Varying a nanobody against heat shock protein HspQ

The surface this nanobody covers on HspQ, a heat shock protein from Alphaproteobacteria, centres on strands rich in aromatic side chains, with an acidic stretch among them and helices and loops around them.

Target sequence: MKIAKFQIGQVVRHRVYSFRGVIFDVDPEFANSDEWYDAIPEDVRPRKDQPFYHLFAENEDTEYVAYVSEQNLLEDKSGEPVRHPQVRQLFKGMKEGIYQPEDDLVN

Starting nanobody: EVQLVESGGGLVQPGGSLRLSCAASGFISRIALMAWYRQAPGKGRELVAGITKRGRTMYADSVKGRFTISRDNAKNTLYLQMNSLRPEDTAVYYCAAAESTPPNRPSSVDYWGQGTLVTVSS

A model of the two together, with the target as the first chain:
Amino acid sequence: MKIAKFQIGQVVRHRVYSFRGVIFDVDPEFANSDEWYDAIPEDVRPRKDQPFYHLFAENEDTEYVAYVSEQNLLEDKSGEPVRHPQVRQLFKGMKEGIYQPEDDLVN
Amino acid sequence: EVQLVESGGGLVQPGGSLRLSCAASGFISRIALMAWYRQAPGKGRELVAGITKRGRTMYADSVKGRFTISRDNAKNTLYLQMNSLRPEDTAVYYCAAAESTPPNRPSSVDYWGQGTLVTVSS
């Protein structure tokens, strides 16, 4: 059993590419298709047997949804707000660097 | 390609209820997030509620406690149960879906339905 290193609402950044984001969901291991996996460039293609995170992500140009393995993520300690529109709409704000999710009992 | 078709809109009195449906077809296994948005006349499109692949739900403050997003995976259908409706909930409601992109291709890939009108008035 693998314990996830990061939590919902945590701000993370990619170790290779210039983007960062807020975690909004976690898979315990890779849960996308083989075709999607094979599209990842070989130099950053991770093992499937680790947590994968869904991010409300941003770079300098745009906002998007990203899916990134634990081995390719670093904590983002900048304290800077994430611009992704869904972050401001779906989280109550940031407390100690972690976005606070809605009071959602379904989770 | 993912195709989204909404239904269930209509006219309802304040305090009433409606259930919106969104039938999804195509490559839906790639979808990381499904959501309902709404656009009132003369206003921008705003997020109402979202549901992740693993079933985590998220709500805008304005609808929290009144609206419930859910999904039936067997039917590939997204729902929005709207209770205690108010005149300010009047809007065109859109079903939306977002795919995750690989780390080397930072690009928004969003799919939208055509919208269904909800009118709340006496």

Residues are numbered sequentially along each chain, without an antibody numbering scheme. All structures and changes in binding here are computed, not measured.

At the start, the binder's CDR1 rests L33 against target F24 and F56, while CDR2 gathers around target D25. CDR3 reaches across target Y17, F19, W36, Y64 and V65, and the framework meets the target helix bearing Q86, Q89 and L90. Each candidate is made from the running best, initially this starting nanobody, and its changes are kept only if it ranks higher.

1. How should R30L rank against the running best in binding HspQ? About level, by prediction. In CDR1, the arginine only grazes target N32, whereas leucine lies against N32 and W36. Meanwhile binder P103 loses target H14. The added nonpolar contact brings no evident net benefit, and the starting design stays.

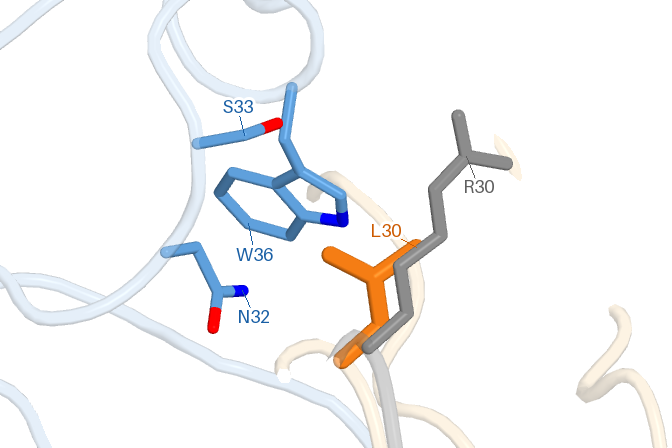
R30L beside target N32, S33 and W36, with the old side chain gray, the new one orange and target residues blue. Here and below, any dashes link polar atoms that lie close in one sampled model; the discussion ignores those that don't recur across predictions.

2. Is S100A affinity-enhancing, affinity-reducing or neutral? Strongly enhancing, the prediction says. This CDR3 residue keeps its backbone hydrogen bond to target W36, and as alanine it also nestles against target V65 and Y67. A methyl group probably suits these hydrophobic neighbours better than a hydroxyl, which is costly to bury without a partner. S100A is carried forward.

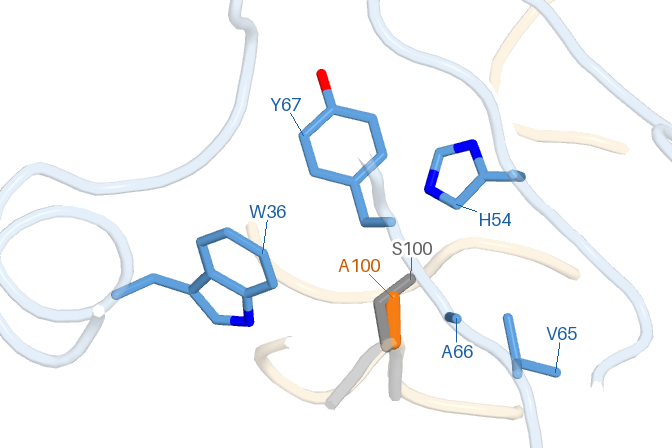
S100A among target W36, H54, V65 and Y67.

3. With P102D, is binding increased, decreased or unchanged? Predicted binding is greatly decreased. The CDR3 proline sits against target W36, while aspartate hardly reaches W36 or A39, and neighbouring binder P103 loses target I40. A charged group is probably a poor substitute for a rigid, nonpolar ring beside tryptophan.

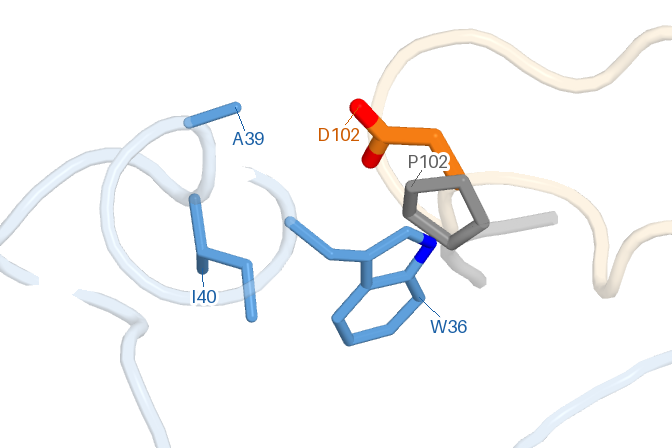
P102D near target W36, A39 and I40.

4. Do K53L, E99D and A100D together reduce affinity? Yes, modelled affinity falls steeply. In CDR2, position 53 gives up a salt bridge to target D27 and hydrogen bonds to D25 and A31. Binder position 99 remains marginal, while D100 forms hydrogen bonds to target N32 and H54 but loses its V65 contact and backbone bond to W36. Lost polar contacts and a partly buried charge could both contribute.

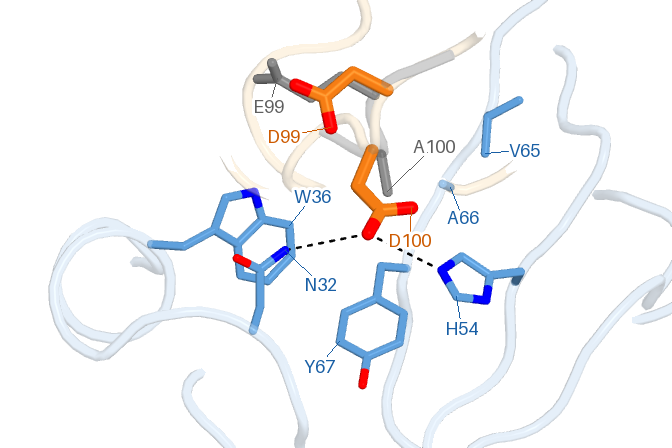
A100D and E99D with target N32, W36, H54, V65 and Y67.

5. Where does a candidate with R54S, T101G and P106L rank? Roughly level with the running best in predicted binding. Binder S54 keeps the backbone bond to target D25 and replaces packing there with a hydrogen bond. G101 loses the backbone pairing with target V65, while L106 touches target F19 as well as Y64. Gains and losses may cancel, and none of these changes is kept.

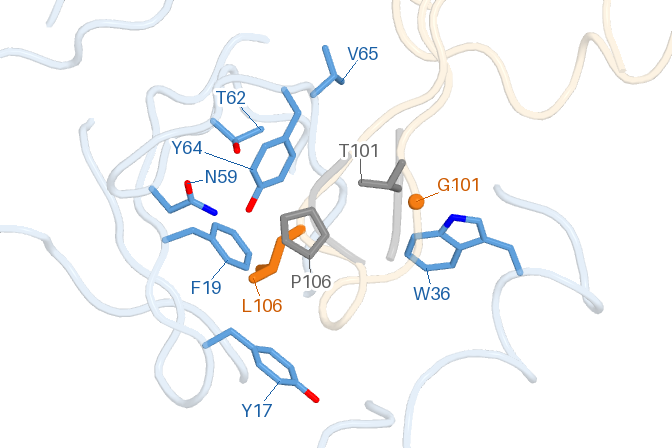
P106L and T101G with target F19, W36, Y64 and V65.

6. Should we call K53V enhancing, reducing or neutral? It reduces computed affinity. The binder's lysine bonds to target D25 and A31 and pairs its charge with D27, whereas valine merely brushes D25 and H54. Here position 53 changes alone, suggesting that a short hydrocarbon cannot replace a long side chain with a polar tip.

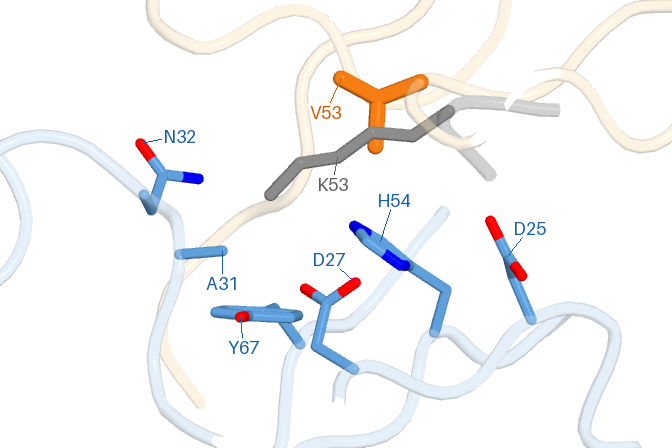
K53V near target D25, D27, A31 and H54.

7. What does N104H do to binding? It leaves the prediction about unchanged. Histidine preserves this CDR3 position's contacts with target Y17 and P41, adding I40 and a hydrogen bond to the A39 backbone. However, binder P103 loses target I40 and binder A100 loses target Y67, so contact seems mostly redistributed. Asparagine stays.

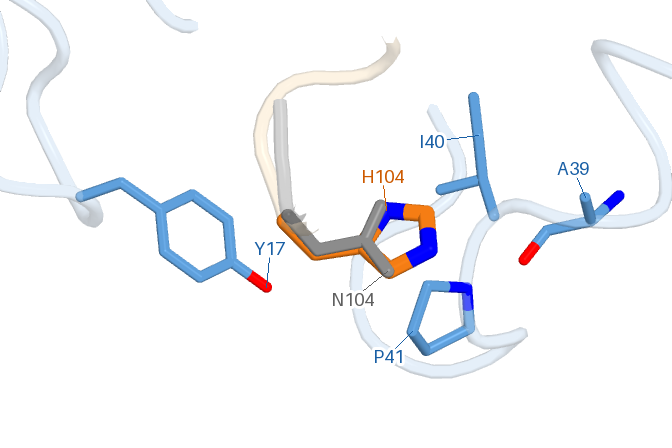
N104H with target Y17, A39, I40 and P41.

8. Does T57D weaken the binder's hold? No, predicted affinity seems steady. This CDR2 threonine only skims target D104 and V106, and aspartate finds no lasting partner. There is probably little to lose at so peripheral a position, and the running best stands.

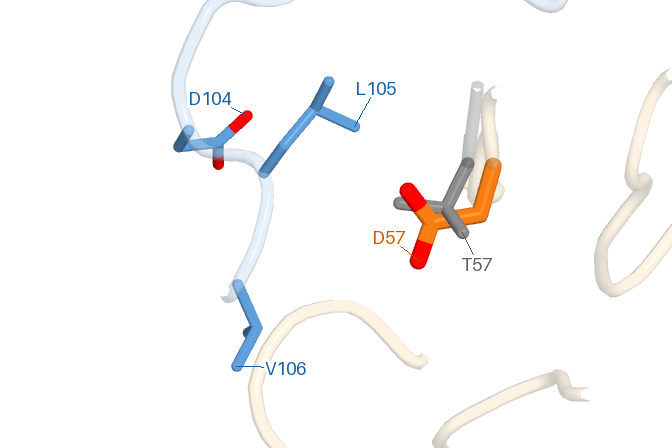
T57D near target D104, L105 and V106.

9. How does the combination of R30S, L33P and N104I compare with the running best? Its predicted binding is lower, and it docks differently. Binder position 30 leaves target N32 and W36, position 33 leaves F24 and F56, and position 104 exchanges Y17 and P41 for L105. Proline may disturb CDR1, but with simultaneous changes and a shifted pose, no single one can be blamed.

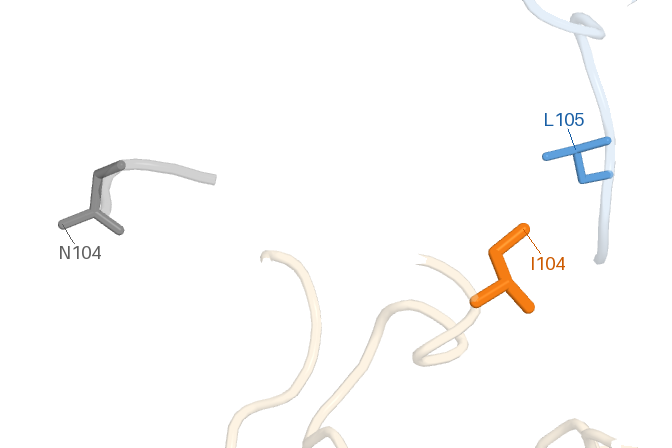
N104I near target L105, with the old binder laid onto the new pose.

10. Does P102F enhance affinity, reduce it or leave it alone? It is predicted to reduce it. Phenylalanine still meets target W36 and adds A39, but binder P103 loses target I40 and binder R30 loses target N32. Since aspartate also fares poorly here, proline's compact shape and restraint of the loop may matter beyond its being nonpolar.

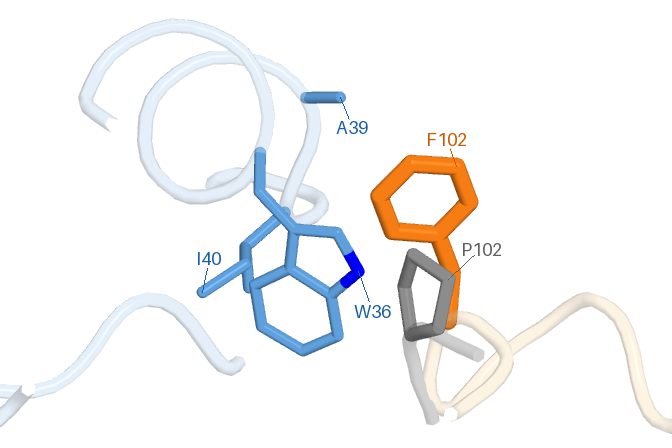
P102F beside target W36, A39 and I40.

11. Does binding rise, fall or hold with R30M, P103L and S108N? It falls sharply in the model. Methionine retains arginine's contacts, and position 108 has little to lose. Binder P103, however, fits among target H14, Y17, F19 and I40, whereas leucine reaches only P41. Backbone bonds from binder K53 and T101 also vanish. A disturbed CDR3 fit is plausible, though P103L is not tested alone.

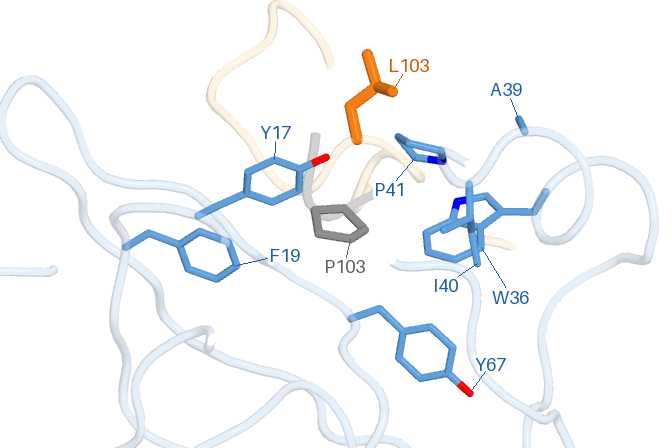
P103L among target Y17, F19, I40 and P41.

12. Does R30S by itself reduce affinity? No, computed affinity increases. Serine keeps contact with target W36 but releases N32. Binder K53 now bonds to N32 and lies against target H54, at the cost of its D27 salt bridge, while binder S29 bonds to the backbone of target S33. The smaller residue may let its neighbours settle more favorably. R30S joins S100A in the running best.

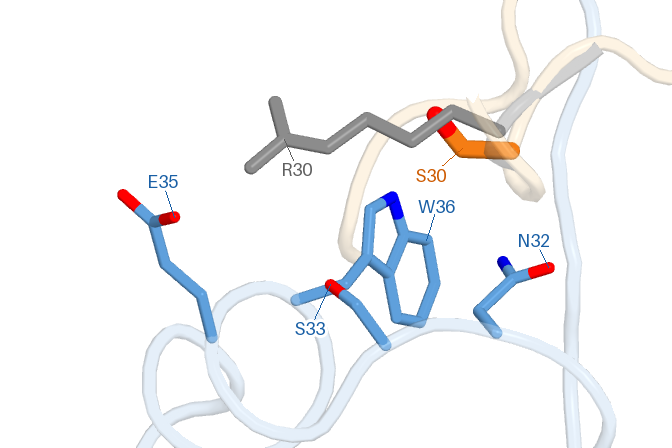
R30S with target N32, S33, E35 and W36.

13. Where should we place P106W against the running best? Below it in predicted binding. The CDR3 proline leans on target Y64, and tryptophan trades that for a backbone hydrogen bond to target T62. Binder N104 also loses target Y17. Leucine keeps the Y64 contact in candidate 5, so excess bulk seems a likelier problem than the loss of proline itself.

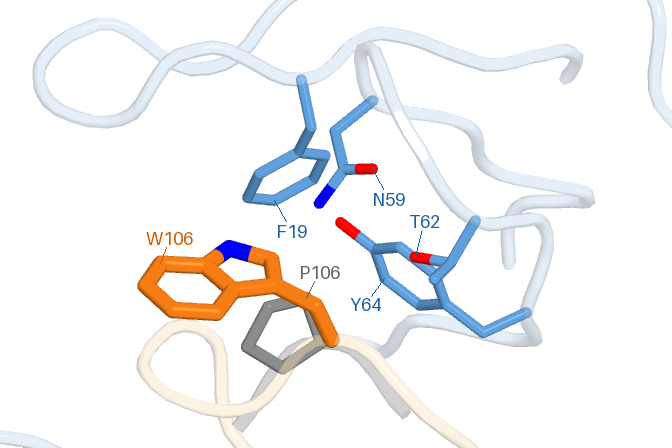
P106W near target F19, N59, T62 and Y64.

14. Is A100G favorable, unfavorable or neutral for affinity? Unfavorable, as modelled. Glycine retains the backbone bond to target W36 but loses alanine's packing against V65, and binder L33 slips from target F56. Together with the serine comparison, this suggests that the methyl group fills a small hydrophobic space, although glycine's flexibility may also count.

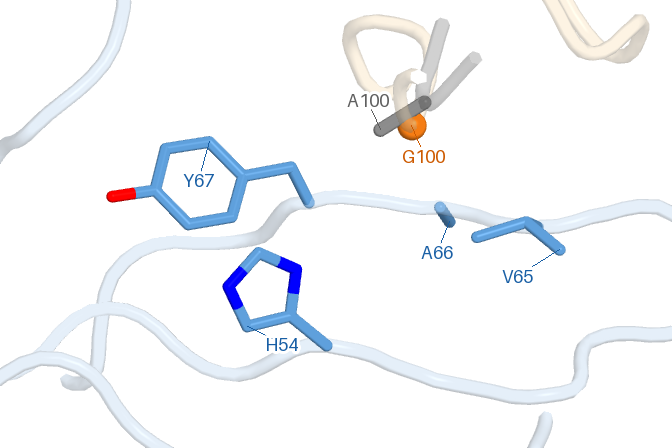
A100G with target H54, V65, A66 and Y67.

15. Is binding stronger, weaker or the same with T101I? It is expected to be weaker. Isoleucine maintains the backbone pairing with target V65 and adds contact with Y64. Yet binder A100 loses V65, and binder S29 and S30 lose target S33 and W36, respectively. The larger side chain may gain its contact by displacing others.

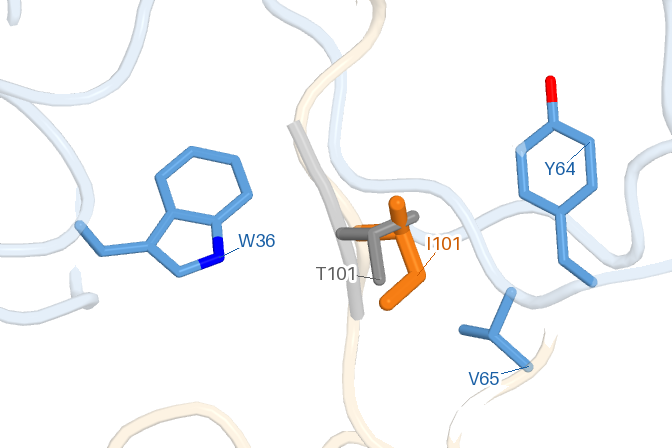
T101I beside target W36, Y64 and V65.

16. Do A32Q, T57L and P106S lower affinity? Yes, predicted affinity drops a long way. In CDR1, glutamine keeps alanine's contact with target H54 and adds hydrogen bonds to target N32 and H54. Binder L57 has no stable partner, S106 only grazes target Y64, and L33 loses target F56. The new bonds apparently fail to repay the lost packing, though the changes cannot be separated.

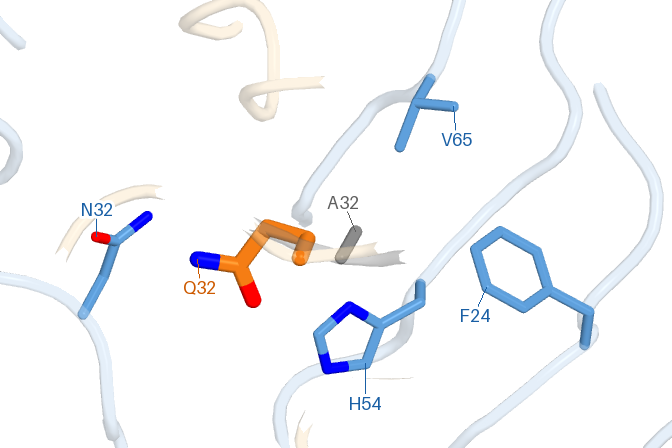
A32Q with target F24, N32, H54 and V65.

17. How should a candidate with Y59K, A98F and S107I rank? Above the running best in predicted binding, so all three changes are kept. Before and after, these positions make only glancing contact: 59 near target E102, 98 near V65 and 107 near Y64. Binder A32 gains target F24, while binder S29 and S30 lose their partners. The contacts do not explain the improvement.

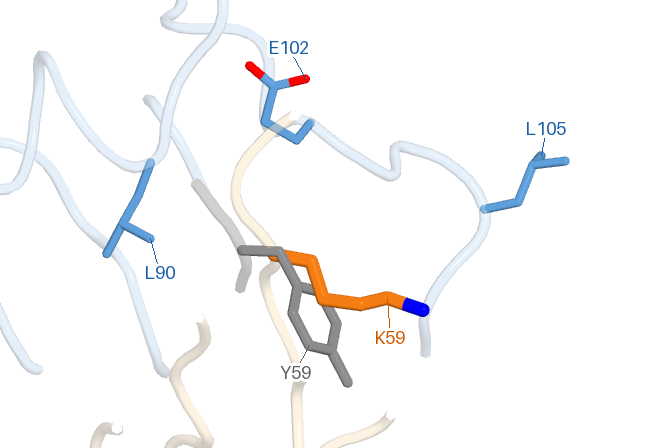
Y59K near target L90, E102 and L105.

The best design overall is candidate 17, carrying R30S, Y59K, A98F, S100A and S107I. It is predicted to bind far better than the start, and its interface is modelled with confidence.

Final sequence: EVQLVESGGGLVQPGGSLRLSCAASGFISSIALMAWYRQAPGKGRELVAGITKRGRTMKADSVKGRFTISRDNAKNTLYLQMNSLRPEDTAVYYCAAFEATPPNRPISVDYWGQGTLVTVSS

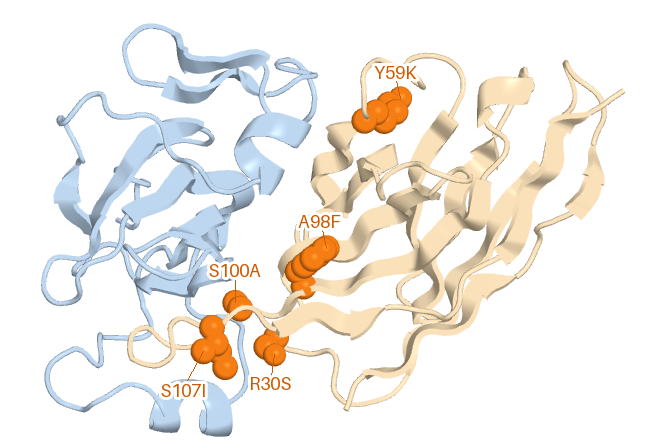
The final complex, with the target pale blue, the binder pale orange and side chains that differ from the start as orange spheres.

What, then, does HspQ want from a binder? The predictions favor a compact, largely nonpolar CDR3: alanine at 100 against target V65 and Y67, proline at 102 against W36, proline at 103 among Y17, F19 and I40, and a moderately sized nonpolar residue at 106 against Y64. They favor polar partners for the acidic stretch, with binder T52, K53 and R54 bonding to target D25, and lysine preferred at 53. In CDR1 they favor serine at 30, with A32 and L33 covering target F24, H54 and F56. Binder Y37, L47 and M58 meet the target helix from Q86 to L90, but are never varied.

The predictions argue against serine or glycine at 100, aspartate or phenylalanine at 102, valine at 53, isoleucine at 101 and tryptophan at 106. On this surface, they give little reward to a new contact that comes at the expense of existing packing.